Interviewer: The target is a carboxypeptidase regulatory-like domain-containing protein from Variovorax.

Target sequence: MHTSFQSLLLRGAVVCACAAAPWMAQSQSVDATAMPAMKVQGSARFACGGIGSDESTAMRAAMKDHPLSLLFARADGAYLAEIAVTIKDANGATALAMRASGPVCLIDLPAGRYTVEAATEGMTKSQTVTLGRGSKTADFRF

Starting minibinder: MSEEELFKLLYEKFKKKNPEELKNKISKSVFRVGVKRTYAVMEKEGISEEEAYDYLEEQMYKLFDLPPQ

Predicted structure:
């Protein structure tokens, strides 16, 4: 009786043969680490990129998981980077100020109304967004 | 070599090798970010100029697809 129970425990350890599933999950972890590291500025978290295959794939997959995404291109369709970004809250205080290192930024901010200002090539554009439910995308064309 | 010298070298090669459609999708600002990344890899890992160009070109072909205007 006791010997059979030990054999059953060894068969339970054979469930570790399903450890291949953690190995497949490890592949998913590698995809997640392809995303640029999130930076913190006050109450804001952000990452910019969208240059390179793994980075582009990771950031596109992550857009639904972040309150705000910013996209930057010229009116002729050329992708832009090095965009001066300033986000102000409803009181006019700066919630985030940074330079976008790629055509896509993912941004976490508390719920509220914000004005997103983006400047490049001698032009400045702004959009107002309200964050609180789902994900929002602000598309800037210069 | 400097990062700016690398930019000039790789940008000239990129313009000669690639179709106008690809060149029109990539601003100098995006290309410069790619060169900055490539320069860091060259300093850290000591790759050749040929390997650097291949690394950069792959980055340019795999840009994030923006929605249509």
């Amino acid at each position: 009786m006791h010997t059979s129970f030990q054999s059953l425990l060894l068969r339970g350890a054979v469930v570790c043969a399903c450890a291949a599933a953690p190995w497949m999950a490890q592949s998913q972890s590698v995809d997640a680490t392809a995303m640029p590291a999130m930076k913190v500025q006050g109450s804001a978290r952000f990452a910019c990129g969208g240059i390179g295959s793994d980075e582009s794939t990771a950031m596109r997959a992550a857009m639904k998981d972040h309150p705000l995404s910013l996209l930057f291109a010229r009116a002729d369709g050329a992708y832009l980077a090095e965009i001066a970004v300033t986000i102000k809250d409803a009181n006019g205080a700066t919630a985030l100020a940074m330079r976008a290192s790629g055509p896509v930024c993912l941004i976490d901010l508390p719920a509220g109304r914000y004005t997103v200002e983006a400047a490049t090539e001698g032009m400045t554009k702004s959009q107002t967004v309200t964050l609180g439910r789902g994900s929002k995308t602000a598309d800037f064309r210069f | 070599m400097s990062e700016e010298e690398l930019f000039k070298l790789l940008y000239e090669k990129f313009k000669k090798k690639n179709p106008e459609e690809l060149k029109n999708k990539i601003s100098k600002s995006v290309f410069r970010v790619g060169v900055k990344r490539t320069y860091a890899v060259m300093e850290k890992e000591g790759i050749s100029e040929e390997e650097a160009y291949d690394y950069l070109e792959e980055q340019m072909y795999k840009l994030f697809d923006l929605p249509p205007q």

All structures and binding outcomes here are computational predictions, not measurements.

What happens with S27Y in a binder loop and V30F in helix 3?

Designer: Predicted binding is weaker, so the starting design stays. Binder S27 hydrogen-bonds to the backbone of target Y79, and V30 rests against target I51, Y79 and L80. The variant has no reliable placement, so crowding by the aromatic rings is only a guess.

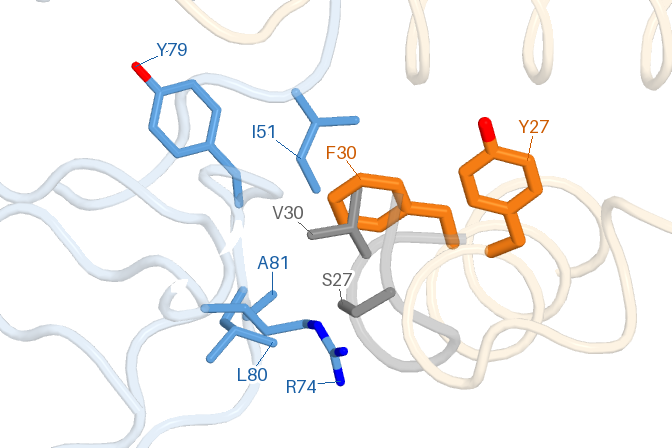
S27Y and V30F, with old side chains in gray, new ones in orange, and target I51, R74, Y79, L80 and A81 in blue. Dashes in these pictures mark polar contacts in a single prediction; the text counts only contacts that most of the models share.

Interviewer: And L63I, in the loop after helix 4?

Designer: It outperforms the start in silico and is kept. The leucine touches target I51 and Y79, whereas the isoleucine has no steady partner here. Backbone hydrogen bonds from binder K25 to target Y79 and binder D65 to target R60 also disappear, so the contacts don't explain the gain.

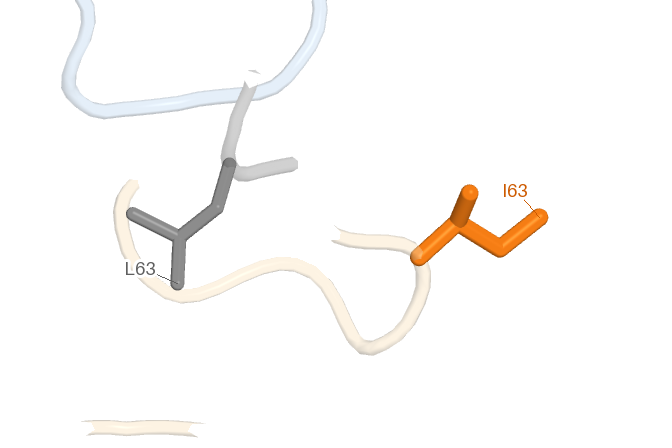
L63I, with the old binder overlaid on the new pose and no target residue close enough to draw.

Interviewer: What about K36R in helix 3 with D65W in the C-terminal loop?

Designer: The calculation favors the pair, and both join L63I in the best design so far. Unlike the lysine, R36 forms a salt bridge with target E82, which suits its broad, positively charged tip. Position 65 only grazes target G77 and Y79 either way, while binder F64 gains contact with Y79. Neither substitution can take sole credit.

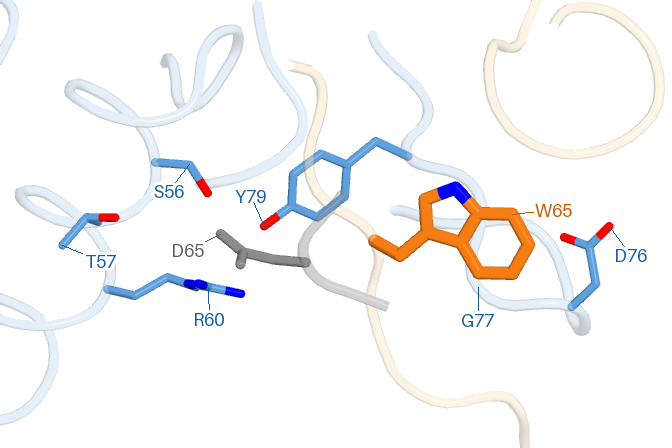
D65W among target S56, T57, R60, D76, G77 and Y79.

Interviewer: How does V30L fare with P68H, near the binder's end?

Designer: Predicted binding is much weaker. L30 keeps target I51 and Y79 but trades L80 for A81. H68 hydrogen-bonds to target R141, where the proline lay against D76. The binder shifts, gaining backbone bonds to target Y79 but losing bonds to R74 and I51. Extra bulk at 30 or a looser tail could be responsible.

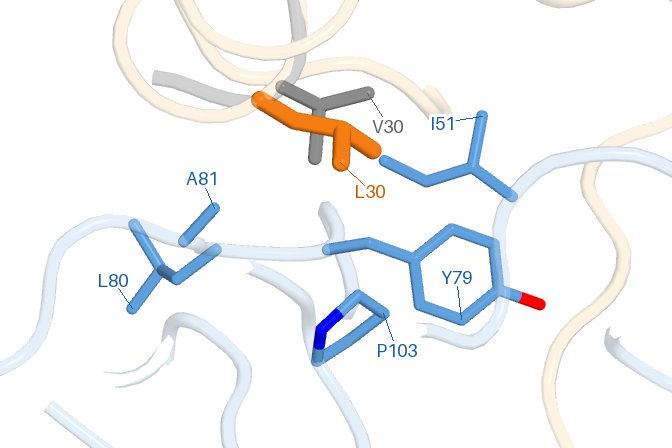
V30L beside target I51, Y79, L80, A81 and P103.

Interviewer: Suppose helix 3 takes S29L and the tail takes P67W?

Designer: That variant is strongly disfavored by the calculation. Binder S29 hydrogen-bonds to the backbone of target A81, and the backbone of P67 to target R141. Leucine lacks the hydroxyl and tryptophan lacks proline's rigidity. Either might matter, but the variant cannot be positioned with confidence.

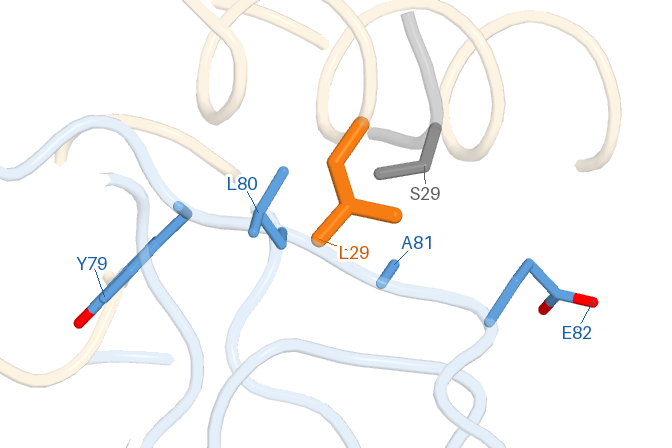
S29L overlaid on the earlier design's pose, near target Y79, L80, A81 and E82.

Interviewer: What do V35F in helix 3 and the reversion W65D do?

Designer: They are predicted to impair binding greatly. Binder V35 has no lasting target contact, W65 only brushes the surface, and no dependable pose emerges for the variant. The contacts can't explain the loss or divide it between the substitutions.

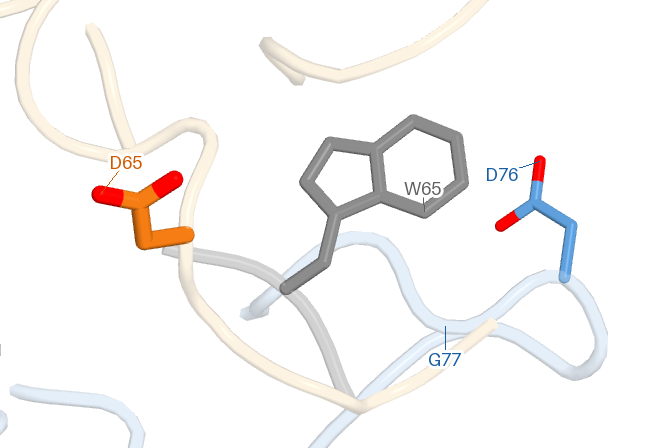
W65D overlaid on the earlier design's pose, with target D76 and G77.

Interviewer: And F64Y with L66V, both in the C-terminal loop?

Designer: This underperforms the best design so far in silico. Binder F64 touches target S53, S56 and Y79, while tyrosine retains only Y79. L66 nestles among target L71, A73, Y79 and R141. The shorter valine exchanges A73 for G77 and keeps the backbone bond to G77. Either change may loosen the loop's fit.

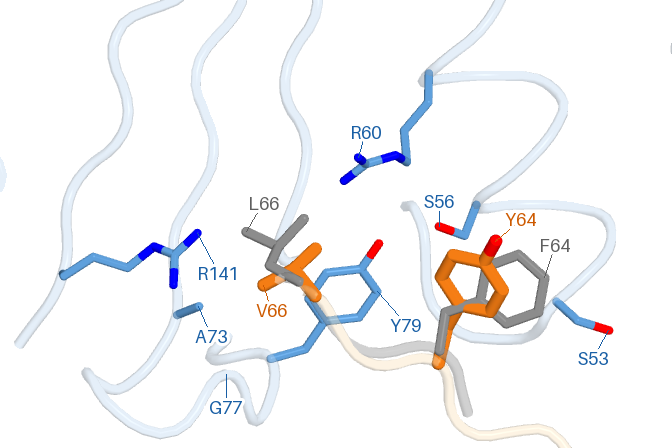
F64Y and L66V with target S53, S56, R60, A73, G77, Y79 and R141.

Interviewer: What does G34A do in helix 3?

Designer: It is predicted to impair binding. Neither residue holds a target contact, so the effect is probably indirect, perhaps from the added methyl nudging the binder's own packing. Binder K62 loses its backbone bond to target S53, and I63 loses a contact with target I51 that it makes in the best design so far. Binder W65 does settle against target G77 and A78.

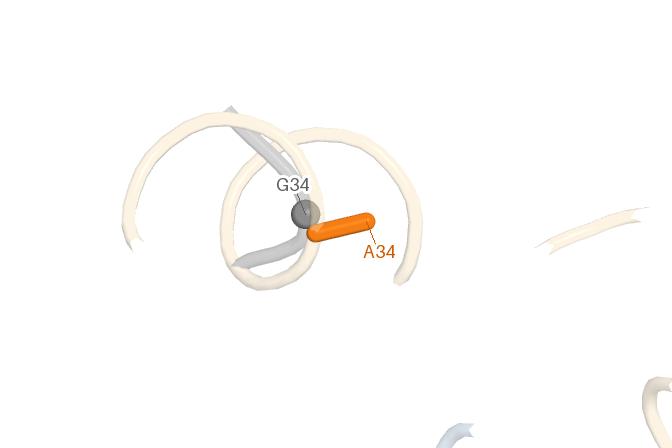
G34A, with no target residue near enough to show.

Interviewer: How about P68A and Q69I at the tail's tip?

Designer: Predicted binding is far weaker. A68 gives up the proline's contact with target D76. Binder Q69 shares a backbone bond with target A75 and leans on R141, whereas isoleucine merely skims D139. The binder shifts and forms other contacts, which suggests the original tip helps hold it in position.

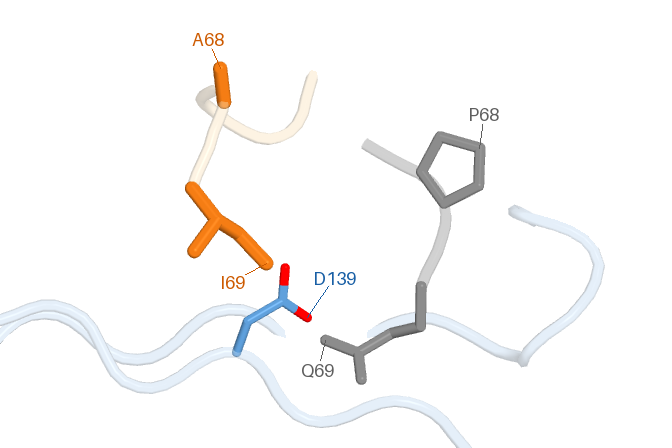
P68A and Q69I near target D139, with the old binder overlaid on the new pose.

Interviewer: What happens with R36E alone?

Designer: The calculation disfavors it. The salt bridge to target E82 gives way to two neighboring negative charges. Since this is the only substitution, it supports the inference that a positive side chain suits this spot on helix 3.

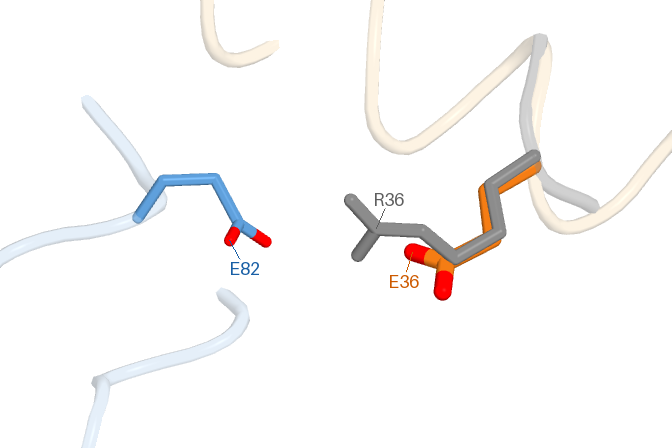
R36E next to target E82.

Interviewer: And S27D with S29Q, around the start of helix 3?

Designer: The variant underperforms in silico. Both serines lose their hydrogen bonds to the target backbone, at Y79 and A81. D27 instead touches target L80 and sits near the like charge of E121, while Q29 lies against target E82. Small, neutral hydroxyl groups seem better matched to this stretch of backbone.

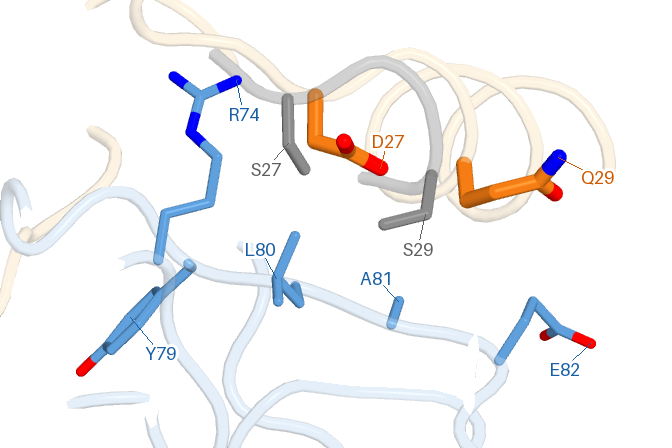
S27D and S29Q along target R74, Y79, L80, A81 and E82.

Interviewer: What about N24G in helix 2 with K62R in helix 4?

Designer: Predicted binding is essentially unchanged, and neither is adopted. Position 24 has only glancing contact either way. R62 keeps the backbone bond to target S53 and adds a salt bridge with D54, while binder K23 loses its backbone bond to target R74. These effects may cancel, or each may be small.

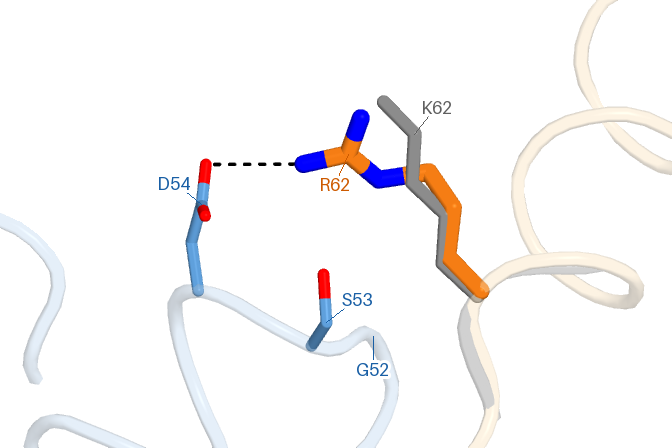
K62R by target G52, S53 and D54, with the old binder overlaid on the new pose.

Interviewer: How does the tail respond to L66Y?

Designer: It underperforms by a wide margin in silico. Tyrosine meets target R60 and Y79, abandoning the leucine's contacts with L71, A73 and R141 and its backbone bond to G77. Binder Q69 also loses its bond to target A75. The ring is probably too large for the leucine's niche.

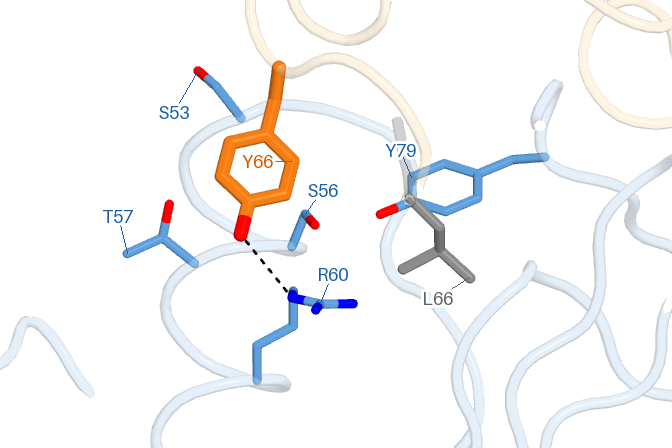
L66Y with target S53, S56, T57, R60 and Y79, the old binder overlaid on the new pose.

Interviewer: And L66I together with K62R?

Designer: Binding is predicted to be weaker. R62 touches target G52 and S53 without the backbone bond. I66 reaches only target G77 and Y79, and the tail's backbone bonds to G77 and A75 vanish. Since K62R also appears in a neutral variant, suspicion falls on isoleucine, which branches closer to the backbone, though its effect isn't isolated.

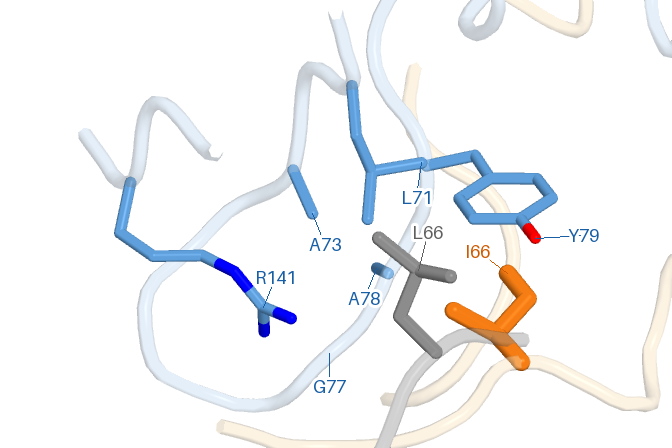
L66I amid target L71, A73, G77, A78, Y79 and R141.

Interviewer: What does I63E do, just past helix 4?

Designer: It is disfavored by the calculation. The hydrophobic contact with target I51 is replaced by contact with G52 and a backbone bond to S53. The pose moves, and binder F64 loses target S53, S56 and Y79. A charge here appears to unseat the neighboring residue.

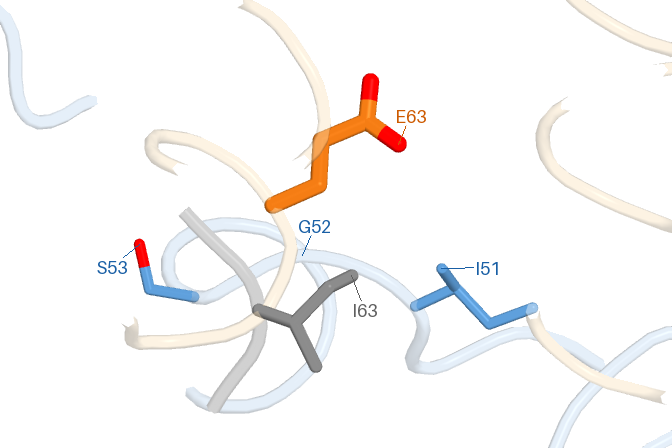
I63E near target I51, G52 and S53, with the old binder overlaid on the new pose.

Interviewer: What if R36E comes with W65G?

Designer: The pair is predicted to impair binding severely. E36 again faces target E82, and G65 hardly reaches target Y79. Backbone bonds rearrange, appearing at target Y79 and G52 and disappearing at R74 and S53. The loss exceeds that of R36E alone, so tryptophan seems useful despite its faint contacts, perhaps because glycine makes the loop too flexible.

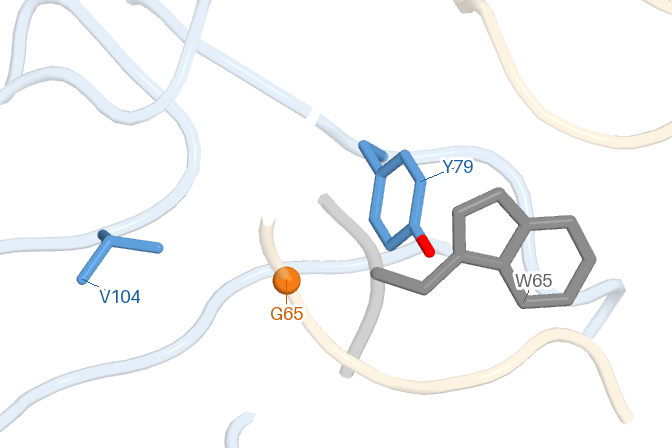
W65G with target Y79 and V104, the old binder overlaid on the new pose.

Interviewer: And K23M in helix 2 with F64M in the loop?

Designer: Predicted binding is much stronger, and both are kept. M23 has no stable target contact, and the backbone bond to target R74 passes from binder position 23 to N24. M64 keeps target S53 and S56 but lets go of Y79. Flexible methionine may fit against that target helix more easily than a rigid ring, but the contacts don't explain so large a gain, and neither substitution is tested alone.

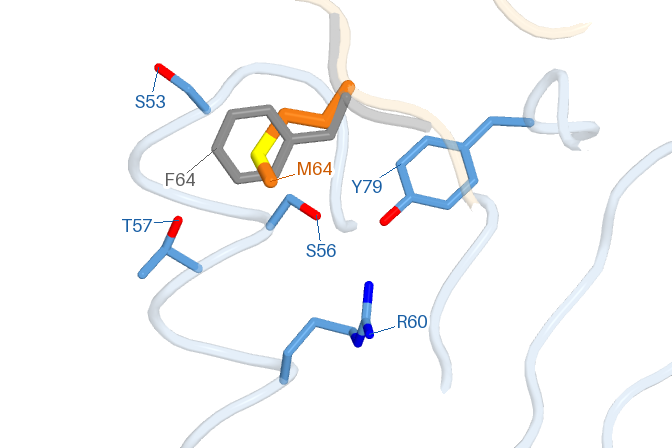
F64M beside target S53, S56, T57, R60 and Y79.

Interviewer: Which design is best overall?

Designer: The one carrying K23M, K36R, L63I, F64M and D65W. It far outperforms the start in silico, and its interface is predicted with confidence.

Final sequence: MSEEELFKLLYEKFKKKNPEELMNKISKSVFRVGVRRTYAVMEKEGISEEEAYDYLEEQMYKIMWLPPQ

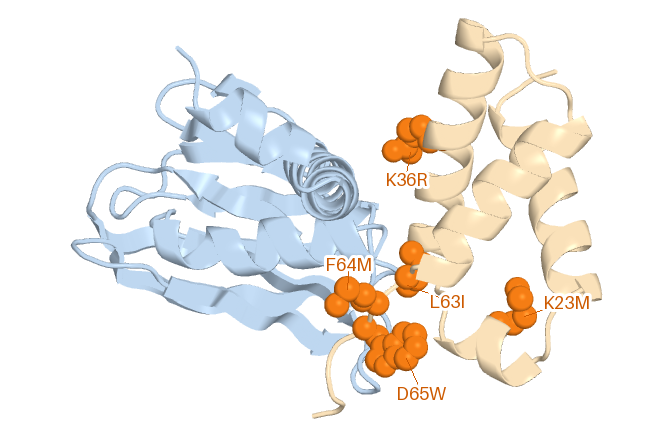
The whole final complex, with the target in pale blue, the binder in pale orange and side chains that differ from the start as orange spheres.

Interviewer: What does this target want from a binder?

Designer: Along the target loop from Y79 to E82, the predictions favor small, closely fitting residues. Binder serines 27 and 29 bond to its backbone, and valines 30 and 33 cover that loop and target I51. Binder arginines 36 and 37 pair with target E82 and E55.

In the binder's C-terminal loop, they favor isoleucine at 63 against target I51, methionine at 64 against target S53 and S56, tryptophan at 65, and especially leucine at 66 among target L71, Y79 and R141. Binder P68 rests on target D76, while backbone bonds from binder N24, K62, L66, P67 and Q69 complete the interface.

The predictions argue against negative charge at binder positions 36 and 63, a tyrosine ring at 66, and even alanine at 34. With less certainty, because the substitutions come in pairs, they also discourage enlarging 27, 29 or 30, putting glycine or aspartate at 65, and replacing the tail's prolines or terminal glutamine.